# Interface mutations in a minibinder for a peptidase C39 domain

The starting design is a 76-residue minibinder that rests its second and third helices against a peptidase C39 domain-containing protein from the PVC group of bacteria. All structures and binding outcomes here are computed, and none has been tested experimentally.

Target sequence: MKMSFSSIWPGLVSAGLLAACTAPKQGAHLLDVPFLEQPDDLCGPASVSMVARFYGVEPDLEKLEQDVFLPALAGSIPDLLAEGARRQGLDAEVVRCEEPQLHEWLAAGFPLILLLAPAGKDPRGHFVVATGSKPAKSALRVHSGSRQNRWLAARHWKKRWEEAGNKIVLIHPAESIAGR

Starting design: NFSKLKKKLKKSEKEIEKLLKKMKKGTRKYEFLEFLKDKMKKVRKEMKTADSKLEEKWLKAEAKQLISYFKFVKKK

Here is the predicted structure of the unmutated complex.
Amino acid sequence: MKMSFSSIWPGLVSAGLLAACTAPKQGAHLLDVPFLEQPDDLCGPASVSMVARFYGVEPDLEKLEQDVFLPALAGSIPDLLAEGARRQGLDAEVVRCEEPQLHEWLAAGFPLILLLAPAGKDPRGHFVVATGSKPAKSALRVHSGSRQNRWLAARHWKKRWEEAGNKIVLIHPAESIAGR
Amino acid sequence: NFSKLKKKLKKSEKEIEKLLKKMKKGTRKYEFLEFLKDKMKKVRKEMKTADSKLEEKWLKAEAKQLISYFKFVKKK
Repeated sequence: MKMSFSSIWPGLVSAGLLAACTAPKQGAHLLDVPFLEQPDDLCGPASVSMVARFYGVEPDLEKLEQDVFLPALAGSIPDLLAEGARRQGLDAEVVRCEEPQLHEWLAAGFPLILLLAPAGKDPRGHFVVATGSKPAKSALRVHSGSRQNRWLAARHWKKRWEEAGNKIVLIHPAESIAGR
Repeated sequence: NFSKLKKKLKKSEKEIEKLLKKMKKGTRKYEFLEFLKDKMKKVRKEMKTADSKLEEKWLKAEAKQLISYFKFVKKK
């Protein structure tokens, strides 16, 4: 959508109390992200595919798997997920952030791919797709493995995410395609 | 603060260079090892100019991850 409004409502800022009253609810943020069951080694390509479909891009699954899955690692890494998304015609970057920013992106309509550290010493970790959150509870709703829209309390995701370095793969529509 | 990690990164980069000379160019493993080397180099450059506690925290995490990826792939 090309809803680029120049700021034609200066009065909205002047009536800041009303704008604060109409601010988006912070109770829960929910996104309808298509689900794809993830085999253990292919959670990376599957995560990219689910987010691509959320944006209306049907991925070339064979090419995506070739670009993202690394046999020598028996898995993938965030940088390969981002590159795989770019080769499918999306914009993508690997970002590090603190938890409040996760909730802000989800509230703005962006599903997120999180890297979670494994319990053991395997550096590859596990990719989950955040499909929603409850900021007050530090809870994330995720697609993970065979589980669709599973709620994770903070104790089940936050430490693992921080151990993996606070990394997300942020995928979004290509601005040069959508709005130039 | 980065002294030990910078040394480990540079050592890993040299080891990767030696491995790449013995490997067939254009394989997925070759490309990944090139990526690790380049990323390690970039992290070492950024470590020279890091000026916040948060940037330092994230550069340390990145360095440890790159070294760990190399150790894992090297065994394969």

From helix 2, the binder's Arg28 hydrogen-bonds to the target backbone, Phe32 and Phe35 lie against target Ile77, and Lys39 pairs with target Asp79. From helix 3, Trp58, Glu62 and Gln65 meet a polar patch around target Arg96 and Lys167, while Tyr69, Phe72 and Val73 cover target Ile77, Leu73 and Ala72.

Each variant is built on and compared with the template, the best design up to that point. Mutations always refer to the binder.

## The hydrophobic patch and its polar neighbors

The first variant combines F32G, E62L and Y69W. Phe32 contacts target Leu70 and Ile77, Glu62 forms salt bridges with target Arg96 and Lys167, and Tyr69 rests on target Ile77. The combination is computed to be strongly unfavorable, and no reliable bound structure emerges. Losing both a ring and a charge could explain this, although the effects cannot be separated.

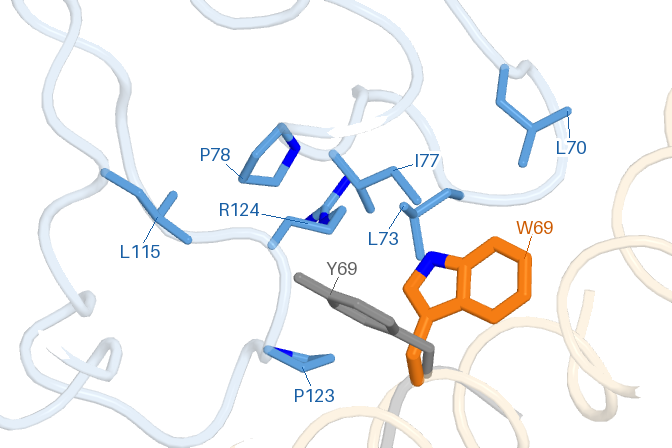
Y69W overlaid on the starting pose near target Leu73, Ile77 and Pro78, with the old side chain gray, the new one orange and target residues blue. Here and below, any dashes link polar atoms that lie close in one sampled model; some don't hold up in repeat predictions, and the text doesn't count them.

Next come V43T and W58Y. Val43 has no persistent target contact, while Trp58 lies against target Arg96 and Cys97. Predicted affinity is higher, and this variant becomes the template. Tyr58 contacts target Arg96 and Asn166 and hydrogen-bonds to Glu98 and the Cys97 backbone, and the binder's Lys57 gains a salt bridge with Glu98. A smaller ring bearing a hydroxyl plausibly suits this polar surface. Thr43 stays out of contact, though an indirect contribution remains possible.

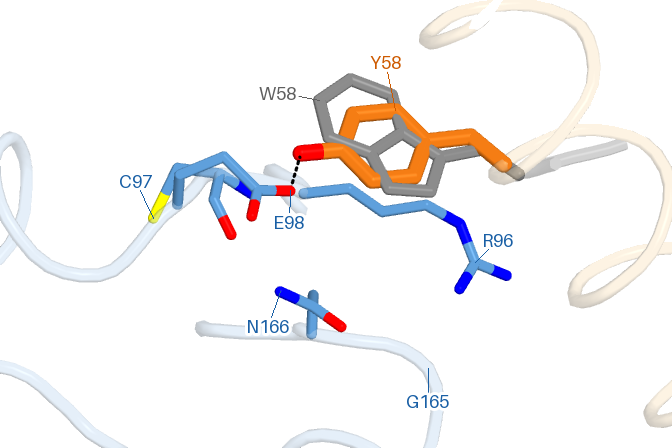
W58Y beside target Arg96, Cys97, Glu98 and Asn166.

F32Y, K39D and Y69L alter the rings that meet target Leu70 and Ile77, along with the lysine paired with target Asp79. The variant is predicted to bind much worse and cannot be placed with confidence. Asp39 would face a like charge, one possible cause among several.

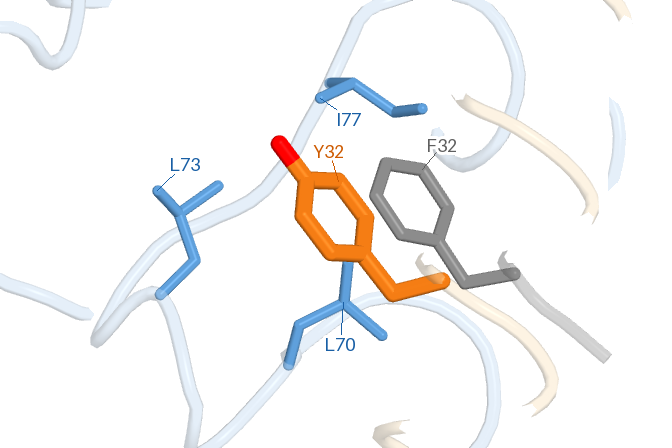
F32Y with target Leu70, Leu73 and Ile77.

## The target segment from Gln66 to Leu73

R28L, K57A and F72Q are made together. Arg28 hydrogen-bonds to the backbone of target Gln66, Asp67 and Phe69 and touches Leu70; Lys57 pairs with target Glu98, and Phe72 contacts target Leu73. Predicted affinity is far lower. Leu28 and Gln72 keep the nonpolar contacts, and the binder's Phe32 reaches target Leu80, but the hydrogen bonds and salt bridge vanish. Those polar losses probably account for much of the decline.

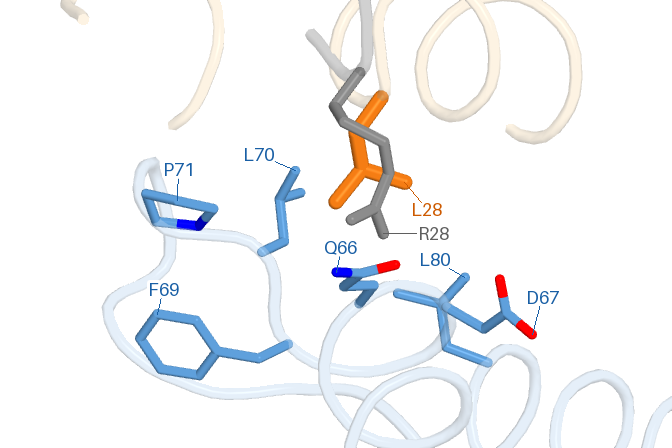
R28L with target Gln66, Asp67, Phe69 and Leu70.

F32L and F72M substitute aliphatic side chains for the rings against target Leu70, Ile77 and Leu73. The pair is computed to be unfavorable. Met72 still meets Leu73, but Leu32 retains only Leu70, and the binder's Arg28 loses its contact with that residue. Leucine appears too small to span the patch out to Ile77.

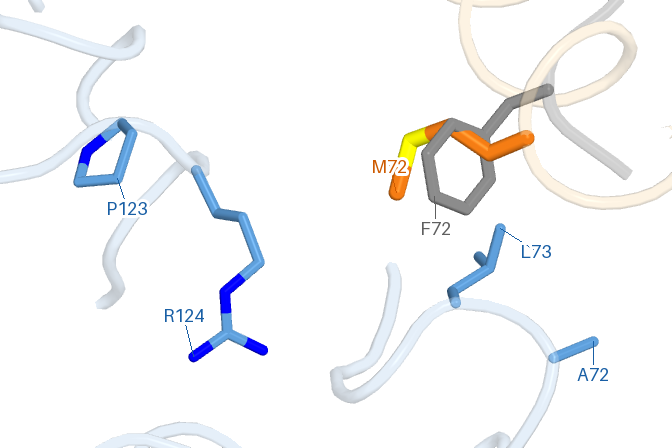
F72M among target Ala72, Leu73, Pro123 and Arg124.

## Around target Arg96 and Asp79

Q65E is paired with Y69W. Gln65 hydrogen-bonds to target Arg96, Lys167 and the Ala164 backbone, while Tyr69 touches target Ile77. This variant is predicted to bind worse. Glu65 forms salt bridges with Arg96 and Lys167, and Trp69 adds target Pro78, but the backbone bond is lost. Glutamate lacks glutamine's side-chain hydrogen-bond donor, and the new charge pairs may not compensate.

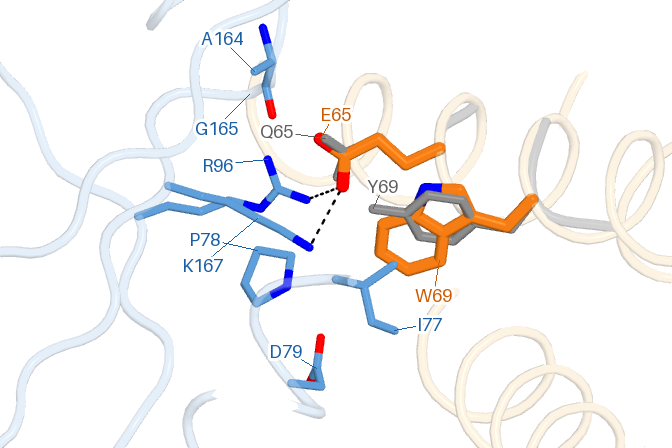
Q65E and Y69W with target Ile77, Pro78, Arg96, Ala164 and Lys167.

E62W and F72D replace the acid bridging target Arg96 and Lys167 and the ring against target Leu73. Predicted affinity falls sharply, and the binding geometry becomes uncertain. A bulky neutral group among positive charges and a carboxylate beside a leucine are both likely mismatches.

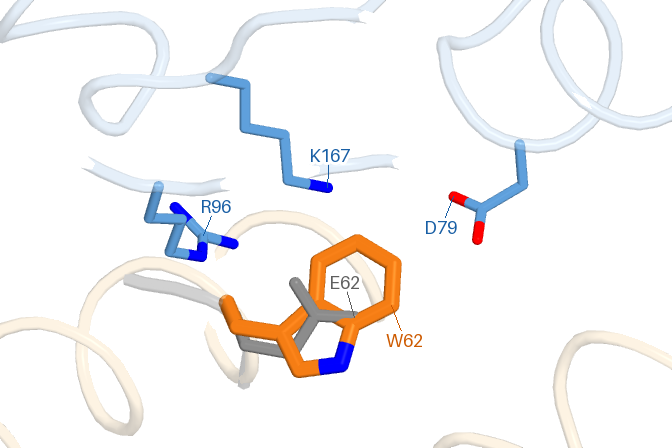
E62W superimposed on the template's pose near target Asp79, Arg96 and Lys167.

F35N and L54S affect Phe35, which lies across target Ile77 and Asp79, and Leu54, which leans on target Glu98. The result is computed to be highly unfavorable. Asn35 makes no lasting contact and Ser54 only grazes Glu98, suggesting that these small polar residues leave too much surface uncovered.

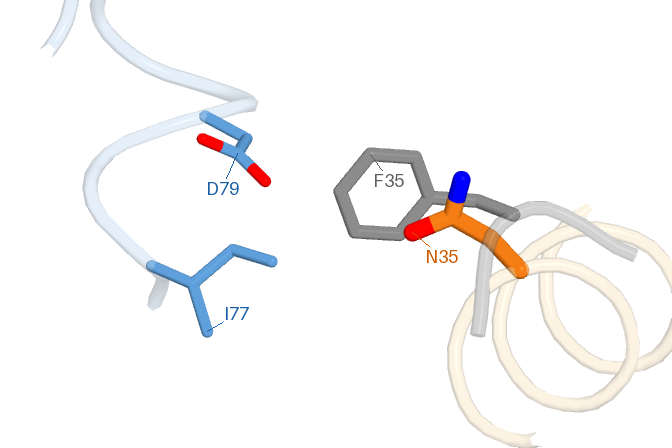
F35N opposite target Ile77 and Asp79.

Another variant carries A61S, E62Y and F72Y. Ala61 just reaches target Arg96 and Gly165, Glu62 pairs with target Arg96 and Lys167, and Phe72 meets target Leu73. It is predicted to bind far worse, with no dependable model of the complex. Removal of the Glu62 charge is again a candidate cause, but either of the other mutations could contribute.

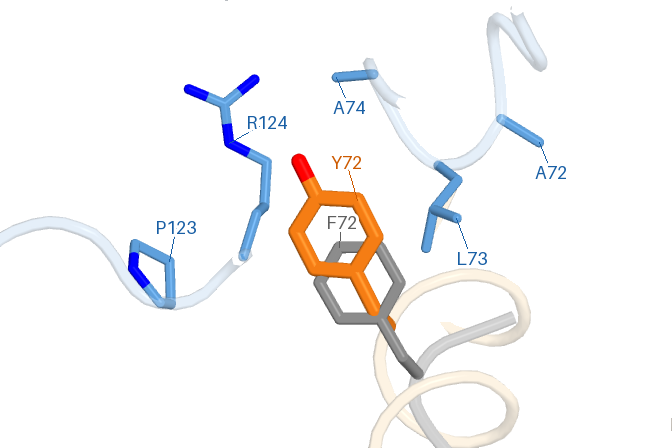
F72Y with target Leu73, Ala74, Pro123 and Arg124.

## Contacts along helices 2 and 3

F32L, F35I and K76S change both helix 2 rings on target Ile77 and a terminal lysine that brushes target Ala72. Predicted affinity is lower. Leu32 again misses Ile77, Ile35 hardly reaches it, and the binder's Arg28 loses target Leu70. Ser76 gains contact and a backbone hydrogen bond with Ala72, apparently too little to offset the exposure of Ile77.

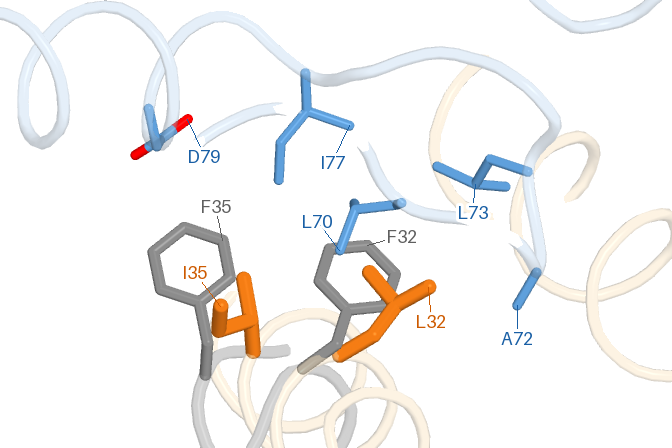
F32L and F35I facing target Leu70, Ile77 and Asp79.

Q65A and F72Y modify the amide bonded to target Arg96, Ala164 and Lys167 and the ring on target Leu73. Together they are computed to be very unfavorable and yield no trustworthy pose. Alanine cannot make the side-chain bonds of Gln65. Tyr72 now features in two variants with unresolved poses, but never alone, so its role is unclear.

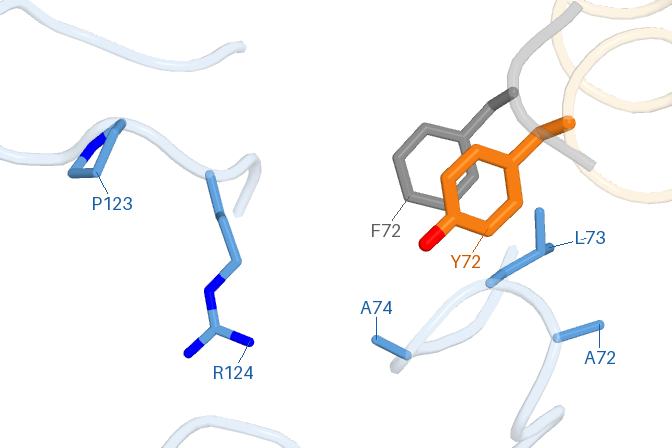
F72Y near target Ala72, Leu73 and Pro123.

K39A, K57R and E62R alter the binder's salt bridges with target Asp79, Glu98, and Arg96 and Lys167, respectively. The variant is predicted to bind much worse, and its placement is uncertain. Arg57 preserves a charge, but Ala39 removes one and Arg62 would confront positive residues, so disrupted charge pairing is a reasonable inference.

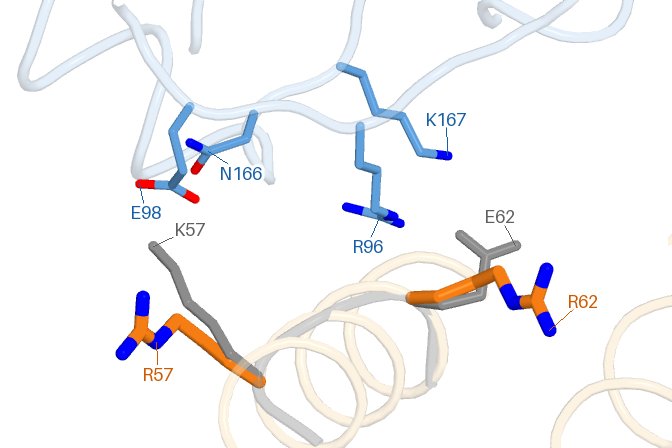
K57R and E62R laid over the template's pose near target Arg96, Glu98 and Lys167.

R28V and S68F replace the arginine bonded to the backbone of target Gln66, Asp67 and Phe69 and a serine without consistent contact. Predicted affinity is much lower. Phe68 reaches target Pro123, but Val28 merely skims target Leu70 and Pro71. As with Leu28, the missing backbone hydrogen bonds are the likely cost.

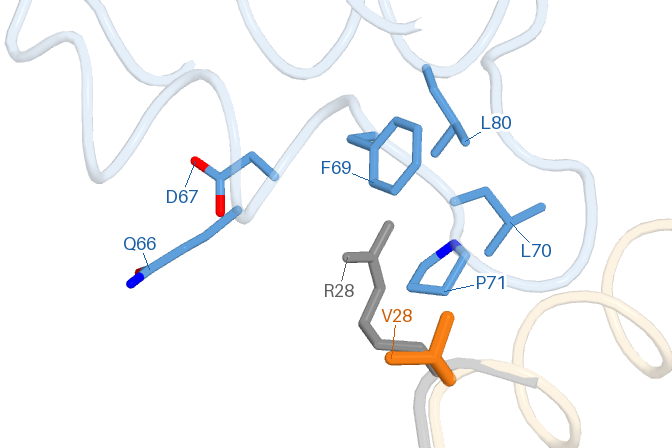
R28V beside target Gln66, Asp67, Phe69, Leu70 and Pro71.

## Target Ile77 and the binder's C-terminal end

L54I, Y69A and K76R change residues that contact target Glu98, Ile77 and, lightly, Ala72. The set is computed to be strongly unfavorable. Only marginal contacts remain: Ile54 with target Glu98, Ala69 with Leu73, and Arg76 with Ala72 and Ala74. Removing the ring at 69 probably leaves a gap over Ile77, and looser contact at 54 may add to the loss.

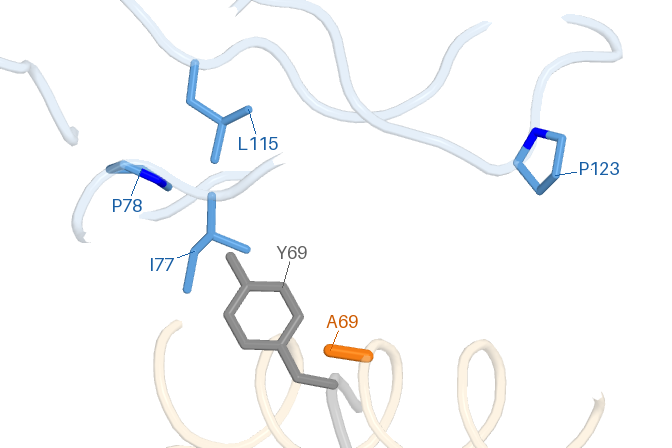
Y69A with target Ile77, Pro78, Leu115 and Pro123.

F35Y, Y69W and K76N modify the ring across target Ile77 and Asp79, the other on Ile77 from helix 3, and the lysine near target Ala72. This variant is predicted to bind far better and becomes the template. Tyr35 keeps its contacts and adds a hydrogen bond to Asp79, while Trp69 spreads over target Leu73, Ile77 and Pro78. The binder's Phe72 also reaches target Pro123; Asn76 remains peripheral. Broader coverage and the added bond plausibly explain the gain. No mutation can be credited alone, and the earlier Trp69 variants, which lacked Phe32 and Glu62 or else Gln65, show that tryptophan is not sufficient.

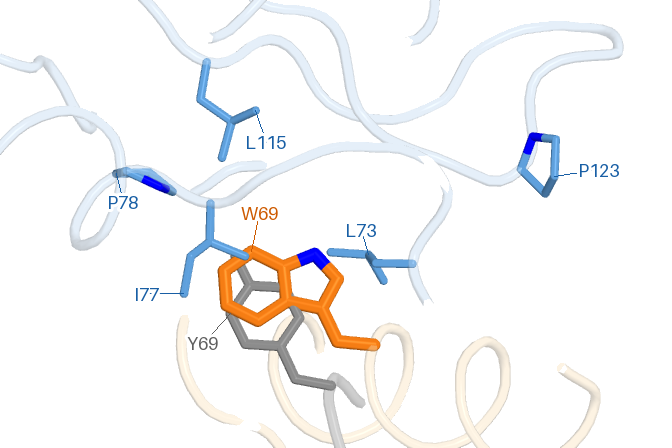
Y69W against target Leu73, Ile77, Pro78 and Pro123.

## What the target favors

The best design carries F35Y, V43T, W58Y, Y69W and K76N. Its interface is modelled with confidence, and its predicted affinity is far higher than that of the starting design.

Final design: NFSKLKKKLKKSEKEIEKLLKKMKKGTRKYEFLEYLKDKMKKTRKEMKTADSKLEEKYLKAEAKQLISWFKFVKKN

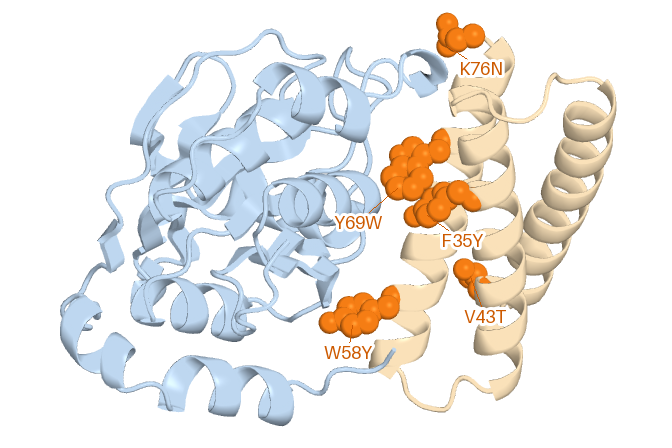
The final complex, with the target pale blue, the binder pale orange and side chains that differ from the start as orange spheres.

Because mutations were made in groups, preferences at single positions are inferred. The predictions favor large aromatic side chains over target Leu70, Leu73, Ile77 and Pro78, supplied by the binder's Phe32, Tyr35, Trp69 and Phe72. Tyrosine suits positions 35 and 58, where a ring can cover surface while its hydroxyl reaches target Asp79 or Glu98.

Around this core, they favor hydrogen-bond donors for the target backbone at Arg28 and Gln65, positive Lys39 and Lys57 opposite target Asp79 and Glu98, and negative Glu62 between target Arg96 and Lys167. Leu54 adds contact with Glu98, while positions 43 and 76 show little direct involvement in the final complex. The predictions disfavor shrinking the core rings, removing or reversing paired charges, and giving up the backbone bonds of Arg28 or Gln65 for new contacts elsewhere.